Side-chain swaps in an antibody against an SRPBCC family protein

The target is an SRPBCC family protein from Actinomycetota, possibly a single domain of it. Its site combines strands bearing polar and aromatic side chains with a largely hydrophobic helical surface.

Target sequence: MSTGSASITIDRPPAEVWAAIADITRMGDWSPECIAGRWVGGATGPAIGATFEGDNVAKLAGRTIKKWTTTSEVTACEPGAVFEFVAEGYTTWRYSFEAAGTGTRVTETFDYTAKGFMGFVYDKVLFRPKAMTKGMQRTLERVKAGLEHP

Starting antibody Fv: VH: QVQLVQSGAEVKKPGSSVKVSCKASGGVSDSLIIGWVRQAPGQGLEWVGSVFVAYRKANYARKFQGRVTITADKSSNIAYMELTSLRFEDTAVYYCARVLLFFNIVSGILRFAGLDVWGQGTTVTVSS VL: QSALTQPPSASGSPGQSVTISCTGTYNDLESSRSISWYQQHAGKVPKLMIFEVNERPSGVPDRFSGSKSGNTASLTVSGLQAEDEADYYCSSYLLDEDEFVFGGGTKLTVL

Predicted complex (target, then binder):
């Protein structure tokens, strides 16, 4: 089982920070590569079993060179405490929120539970590069900036 | 450009074994995964298994488990497929192919997207 | 038995469009993006035409397109040309089985 983690403290109450992250329609505000998010399959907001799509781009020198869509399902949803989803059935993304004085400590974790040969490849290719942790940290920094400096 | 060159045709008797080689060249990545696909005369494509060359980690299709061994030489970027206890129905063209990796670091998704570079094929004929 | 079902044949006249289907057994393709299509001319090696449902490798003409709806993937060849006459195979990597599977193939005839 392969995992990664990043944390940040945001000077806003847990309920406010949770609401910003759980509103996947705002993913384009935080993610370096996701440009849009939308609830699908009859879902209208965060709830266990709700599904959503994220539109993603890869850029070279500011130019979009590739686009794709990722489909996800919410697997944990406790306002002010946790928001979790599984991307494409492969990867679990989890956000936990803890009060820290007047602010919130947000922990983002990533978990891939593939077994066998695919799991071995995933472990050697995806988690050797530091780019995953760097992207996770950058996303949290953008959430912090957006909430603290609207 | 990555190129895959396979060993030559083989004629074998039932009950024997065959070992086919596949050499990768031309800008080979340390993430190279070589898959093996066979095609009997007049039939479709059939997956045999694969090897992650840098780690010599192999995987086998269930149909071939116990009769196939897939290995690799990391220093030369050669993959090998050995099939034992040969039967007449093992007569086929055996291809090696590079597994194309789809990778999205933001979403943490890695997929085997297909087979983008193919060797020329090795004909194995099993006859008495 | 193949985990992916294709029609054994398809045909069209030059300039027409032909669509070849690929349906998973049970729901094998329902959530899959690991879907690829291969063209094989008689006596030749297979060639990757489509990957990730609808992506074309460099050098593949844009008259080849792919799509998926639920458990069925489709390859569409528009502006059909004589050189498109070949066998076409769909494929997917099935995560639970940890292996690639292929459809049985479709012989495309240009009339």
């Amino acid at each position: 089982m392969s995992t990664g983690s990043a944390s940040i403290t945001i000077d806003r109450p847990p309920a406010e920070v949770w609401a910003a992250i759980a509103d996947i329609t705002r993913m384009g505000d935080w993610s370096p590569e996701c440009i849009a998010g939308r609830w699908v399959g009859g879902a209208t907001g965060p709830a266990i079993g709700a599904t959503f799509e994220g539109d993603n781009v890869a850029k070279l020198a500011g130019r979009t060179i590739k686009k794709w869509t990722t489909t996800s399902e919410v697997t944990a949803c406790e306002p002010g405490a946790v928001f979790e989803f599984v991307a494409e059935g492969y990867t679990t993304w989890r956000y936990s929120f803890e009060a820290a004085g007047t602010g919130t400590r947000v922990t983002e974790t990533f978990d891939y539970t593939a077994k066998g040969f695919m799991g071995f490849v995933y472990d050697k290719v995806l988690f050797r590069p530091k780019a995953m942790t760097k992207g996770m940290q950058r996303t949290l920094e953008r959430v912090k900036a957006g909430l603290e400096h609207p | 450009q990555v190129q895959l060159v396979q060993s030559g045709a083989e004629v074998k008797k039932p009950g024997s074994s065959v070992k086919v080689s596949c050499k990768a060249s031309g800008g080979v990545s340390d993430s190279l995964i070589i898959g093996w696909v066979r095609q009997a005369p007049g039939q479709g494509l059939e997956w045999v298994g694969s090897v992650f060359v840098a780690y010599r980690k192999a995987n086998y299709a269930r149909k071939f488990q116990g009769r196939v061994t897939i290995t690799a030489d990391k220093s030369s970027n050669i993959a090998y497929m050995e099939l034992t206890s040969l039967r007449f129905e093992d007569t086929a063209v055996y291809y090696c192919a590079r597994v194309l990796l789809f990778f999205n670091i933001v979403s943490g998704i890695l997929r085997f997207a297909g087979l983008d570079v193919w060797g020329q094929g090795t004909t194995v004929t099993v006859s008495s | 038995q193949s985990a992916l079902t294709q029609p054994p044949s398809a045909s069209g006249s030059p300039g027409q469009s032909v669509t070849i289907s690929c349906t998973g057994t049970y729901n094998d393709l329902e959530s899959s993006r690991s879907i690829s299509w291969y063209q094989q001319h008689a006596g030749k090696v297979p060639k990757l035409m489509i990957f990730e449902v609808n992506e074309r490798p460099s050098g593949v003409p844009d008259r080849f397109s792919g799509s998926k709806s639920g458990n069925t993937a489709s390859l569409t060849v528009s502006g059909l040309q004589a050189e498109d006459e070949a066998d076409y195979y769909c494929s997917s990597y099935l995560l639970d089985e940890d292996e690639f599977v292929f459809g049985g193939g479709t012989k495309l005839t240009v009339l």

H: and L: mark the antibody's heavy and light chains, unprefixed residues belong to the target, and numbering is sequential along each chain. None of these antibodies has been made or assayed, so all structures and outcomes are predictions. Each trial is compared with the working design, initially the starting Fv.

1. Problem: What does H:F52Y + H:S107Y, in CDR-H2 and CDR-H3, do? Solution: Computed binding goes up, and both swaps enter the working design. H:Y107 keeps serine's backbone hydrogen bond to W93 and adds packing against M27, N56, T70, F85 and A87. H:Y52 touches the same helix residues as before. Filling space around H:107 is the likelier explanation, though neither swap is tested alone.

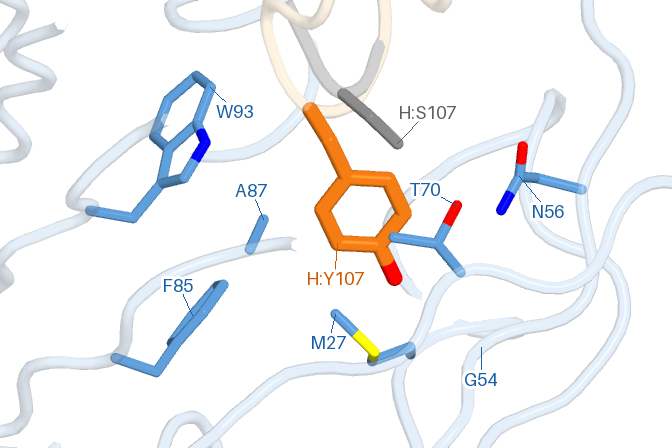
H:S107Y near M27, F85 and W93, with the old side chain gray, the new one orange and target residues blue. In every panel, a dashed line is a polar contact in that particular model; a bond that most other predictions lack is treated as absent in the text.

2. Problem: How does H:R56E + H:N104D + H:I105S + H:Y107S fare? Solution: It is expected to reduce affinity and is dropped. The serines give up H:Y107's packing and most of H:I105's contact with M132. H:D104 loses asparagine's hydrogen bonds to N56 and T70, lying against W68 and near the like-charged E33. H:56 makes no lasting contact either way. Lost packing and repulsion may both contribute.

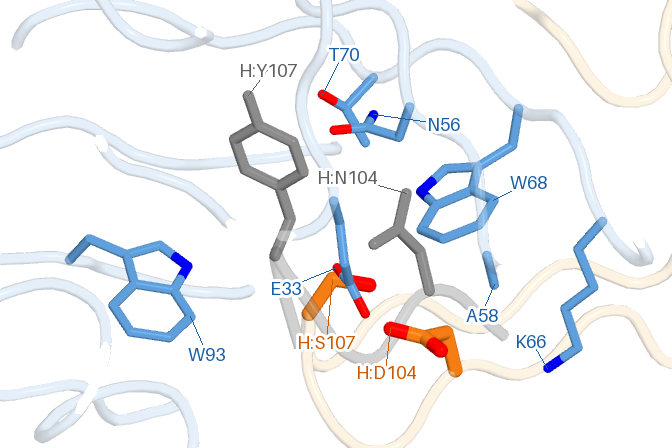
H:Y107S + H:N104D with E33, N56, W68 and T70.

3. Problem: What follows from H:F103W + L:E52Y, in CDR-H3 and CDR-L2? Solution: The variant is far less likely to bind, by the model, so the working design stands. H:W103 touches V125 and L126 but loses phenylalanine's packing and backbone hydrogen bond with K59, while its neighbors release A58, L60 and A61. L:Y52 stays on W68 and adds a hydrogen bond to the T69 backbone. The bulkier tryptophan may displace its loop.

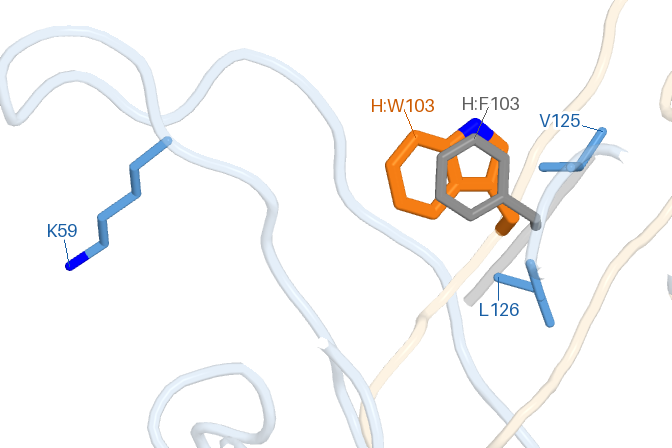
H:F103W beside K59, V125 and L126.

4. Problem: How does CDR-H3 take H:N104D + H:G108K? Solution: The pair is computed to be favorable and is carried forward. H:K108 lies against W93, F110 and M132, keeping glycine's backbone hydrogen bond to Y122. Lysine's long hydrocarbon stem plausibly fills space that glycine leaves empty. H:D104 hydrogen-bonds to W68 and T70, where asparagine bonded to N56 and T70. Their separate contributions are unknown.

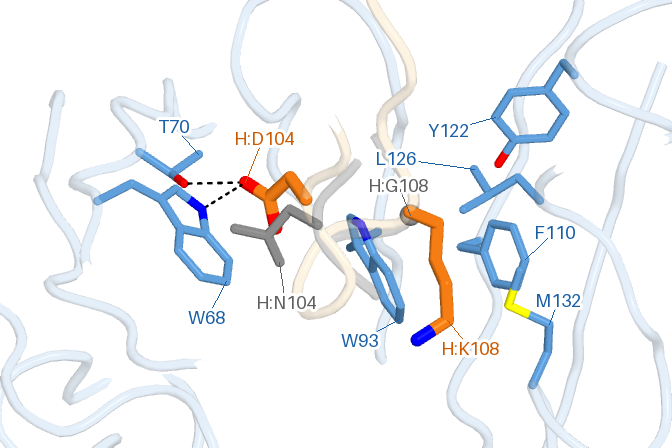
H:G108K + H:N104D among W68, T70, W93, F110 and M132.

5. Problem: What is the effect of H:I105P + H:I109T + L:E30K + L:S31F? Solution: The set is expected to enhance affinity and joins the working design. In CDR-L1, L:F31 meets T51, E73 and E88, where serine had no stable contact, and L:K30 grazes T51 and T71. H:P105 stays on W68, while H:T109 keeps A87 but leaves E88 and Y90. New aromatic packing and a loop stiffened by proline are both possible causes.

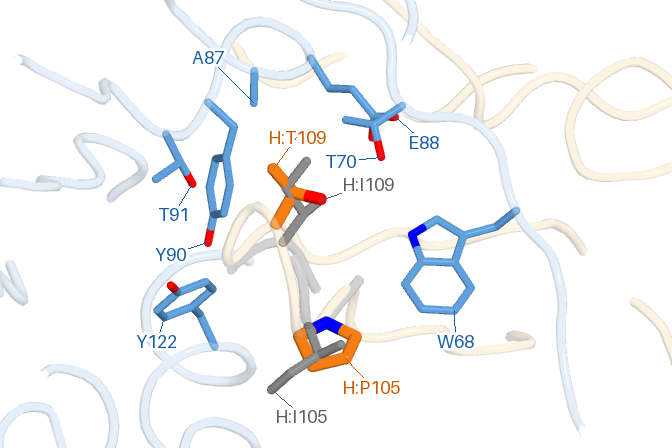
H:I109T + H:I105P with W68, A87, E88 and Y90.

6. Problem: What happens with the larger CDR-H3 side chains of H:F102W + H:L110F? Solution: Computed binding falls sharply, and neither is kept. H:W102 still rests on K66 and W68, and H:F110 adds L126 to leucine's partners M118, V121 and Y122. Nearby H:F103, however, loses Y122 and V125, suggesting that the extra bulk crowds it away from the helix.

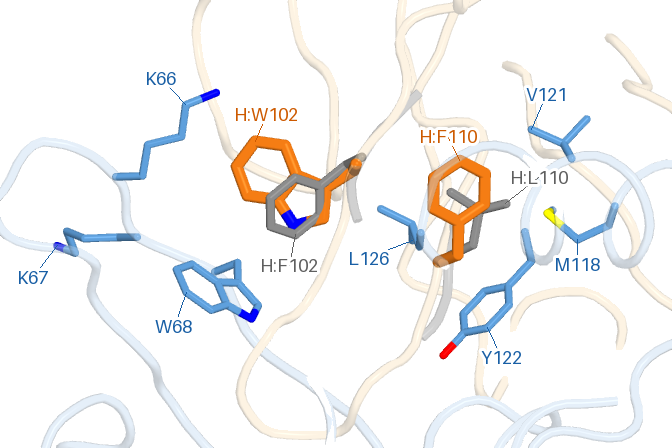
H:L110F + H:F102W near K66, W68, Y122 and L126.

7. Problem: Which way does H:A58S + H:F103P move the prediction? Solution: The pair is computed to be unfavorable and is set aside. H:P103 gains a backbone hydrogen bond to K66 but surrenders phenylalanine's packing on Y122, V125 and L126. H:58 only brushes F117 in either form, so the missing ring is the more plausible cause.

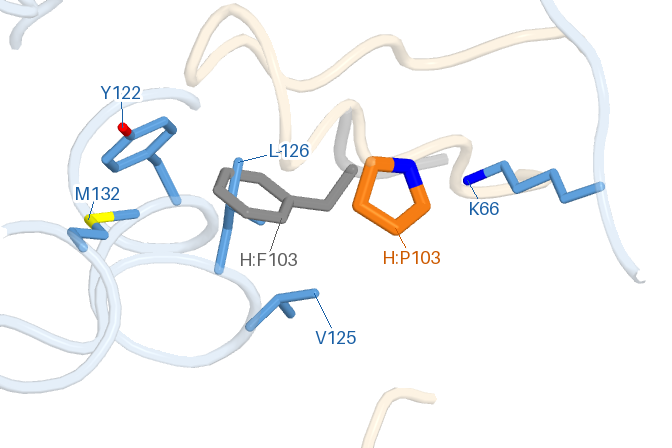
H:F103P with K66, Y122, V125 and L126.

8. Problem: What comes of removing two positive charges with H:K57V + H:R111T? Solution: Computed binding is essentially unchanged, and the working design stays. H:V57 covers F117 and F120 as lysine does, so charge seems dispensable there. H:T111 loses arginine's salt bridge to E88 and hydrogen bond to the T69 backbone. A new hydrogen bond from H:T109 to E88 may compensate.

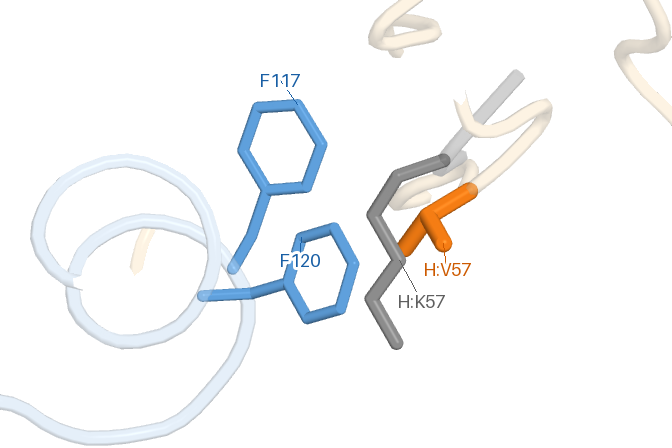
H:K57V beside F117 and F120.

9. Problem: How does H:Y107W + H:R111T compare? Solution: By the model, it is more likely to bind, and it becomes the working design. H:W107 retains T70, F85 and the backbone bond to W93. It leaves A87 but adds packing with M27, C34 and W93 and a hydrogen bond to N56. H:T111 again forfeits the E88 salt bridge. That swap's part in the neutral trial 8 points toward tryptophan, without isolating it.

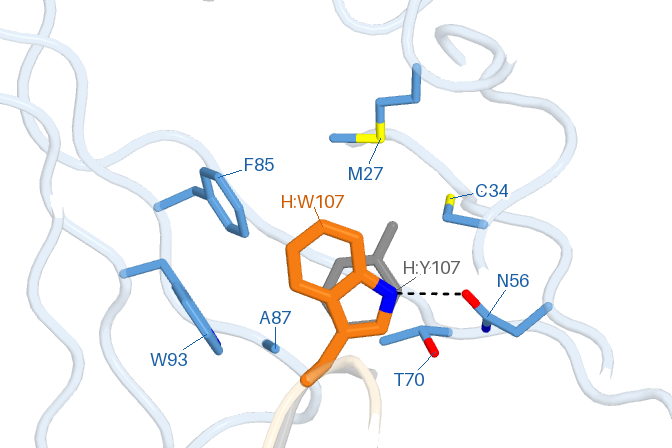
H:Y107W among M27, C34, N56, F85 and W93.

10. Problem: What do the smaller side chains of H:V106A + H:W107S do? Solution: They are expected to reduce affinity and are discarded. H:S107 preserves only the backbone bond to W93, and H:A106 keeps E33 but loses W68. As in trial 2, serine appears to leave a largely hydrophobic pocket unfilled.

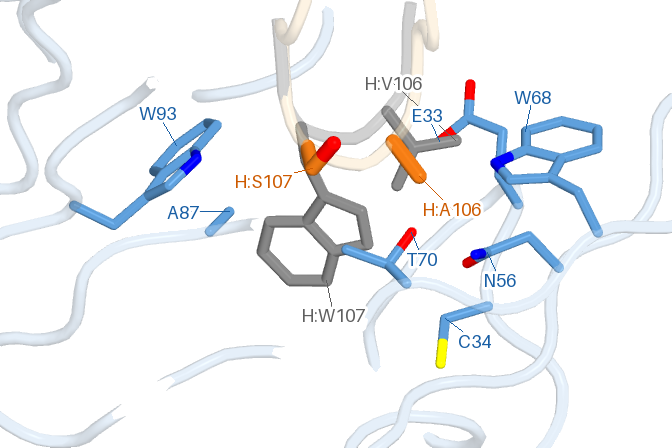
H:W107S + H:V106A with E33, N56, W68 and W93.

11. Problem: What results from H:F103L + H:D104F? Solution: The pair is computed to be strongly unfavorable and is not adopted. H:L103 touches V125 and L126 but no longer Y122 or M132. H:F104 contacts K66 and W68, yet its ring cannot replace aspartate's hydrogen bond to W68. H:F102, H:P105 and H:V106 all lose W68 too, which suggests a wider shift of CDR-H3.

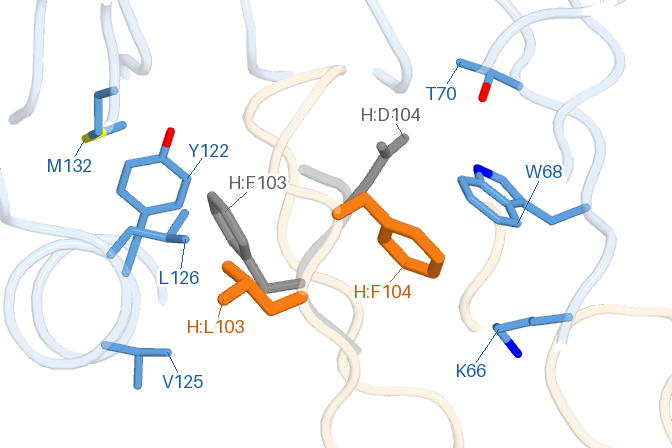
H:F103L + H:D104F near K66, W68, Y122 and V125.

12. Problem: How do the tryptophans of H:K108W + L:L95W fare? Solution: Computed binding goes down, leaving the working design in place. H:W108 adds L126 to lysine's packing partners, and L:W95, in CDR-L3, adds T113 and A114. However, H:108 loses its backbone bond to T91, H:L110 leaves M118, and H:D104 approaches the like-charged E88. These costs may outweigh the added contact.

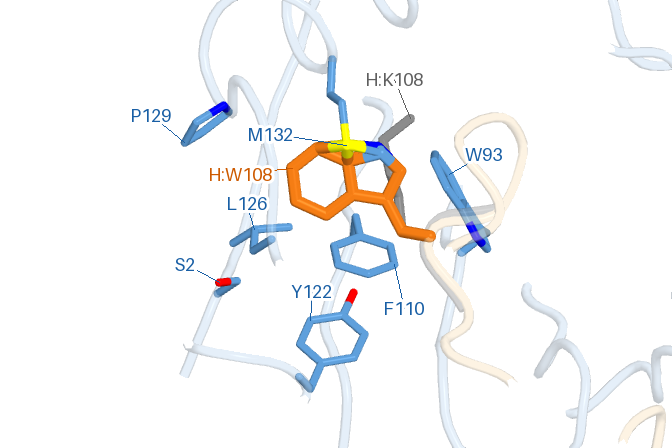
H:K108W among W93, F110, L126 and M132.

13. Problem: What does H:Y55E + H:K57I + L:F31W + L:D98M bring? Solution: It is expected to reduce affinity greatly and is rejected. L:M98 touches G116 but lacks aspartate's hydrogen bonds to the F117 and M118 backbone. H:E55 gains a salt bridge to K124, H:I57 keeps F117 and F120, and L:W31 trades E88 for T51 and G89. H:T109 also loses its E88 bond. Aspartate suits the exposed amides at a helix's start, so its removal is a plausible, unproven cause.

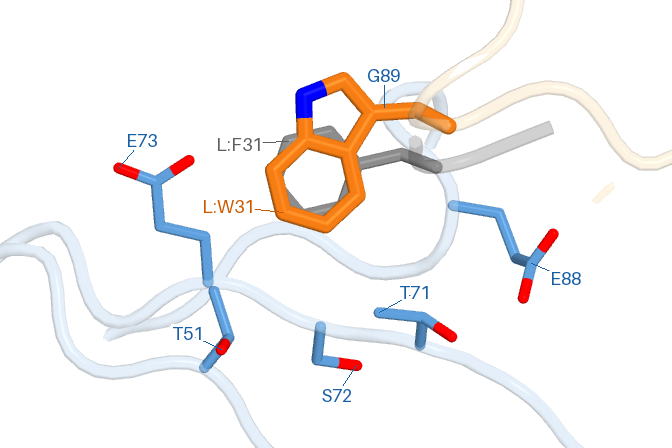
L:F31W with T51, T71, E73, E88 and G89.

14. Problem: Where does H:P105I + H:L110Y + H:F112N + L:K30Q lead? Solution: The model finds it less likely to bind, and it is not kept. H:N112 merely skims M118, whereas phenylalanine covers F117, M118 and V121. H:Y110 shifts from M118 and V121 toward Y90 and L126, losing its backbone bond to Y90. H:I105 lacks proline's W68 contact, and L:30 remains peripheral. Uncovering the hydrophobic helix probably contributes.

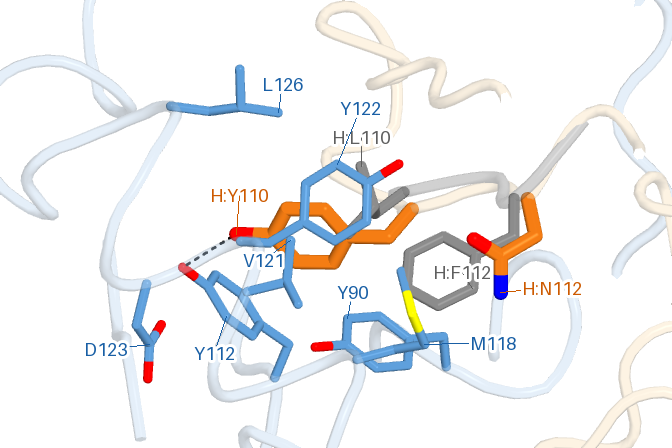
H:L110Y + H:F112N near Y90, M118, V121 and Y122.

The best design overall comes from trial 9 and is far more likely to bind than the start, by the model. It carries H:F52Y + H:N104D + H:I105P + H:S107W + H:G108K + H:I109T + H:R111T + L:E30K + L:S31F.

Final sequence: VH: QVQLVQSGAEVKKPGSSVKVSCKASGGVSDSLIIGWVRQAPGQGLEWVGSVYVAYRKANYARKFQGRVTITADKSSNIAYMELTSLRFEDTAVYYCARVLLFFDPVWKTLTFAGLDVWGQGTTVTVSS VL: QSALTQPPSASGSPGQSVTISCTGTYNDLKFSRSISWYQQHAGKVPKLMIFEVNERPSGVPDRFSGSKSGNTASLTVSGLQAEDEADYYCSSYLLDEDEFVFGGGTKLTVL

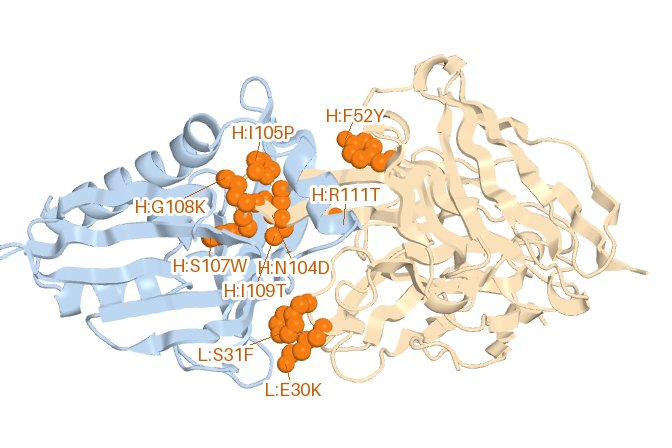
The whole final complex, with the target pale blue, the antibody pale orange and side chains that differ from the start as orange spheres.

For this target, the predictions favor a CDR-H3 that bridges strands and helices. It wants a large aromatic at H:107 against M27, F85 and W93, a long, slender side chain at H:108 along F110 and M132, and a hydrogen-bond acceptor at H:104 for W68. The helix from F117 to V125 is best covered by H:F103, H:L110 and H:F112 alongside the CDR-H2 aromatics, with L:D98 bonding to its backbone. L:F31 adds packing on the strands.

Because the swaps come in groups, these preferences are inferences. The predictions argue against shrinking H:107, replacing H:F103, enlarging H:L110, putting tryptophan at H:108, or trading the hydrogen bonds of H:D104 and L:D98 for hydrophobic bulk.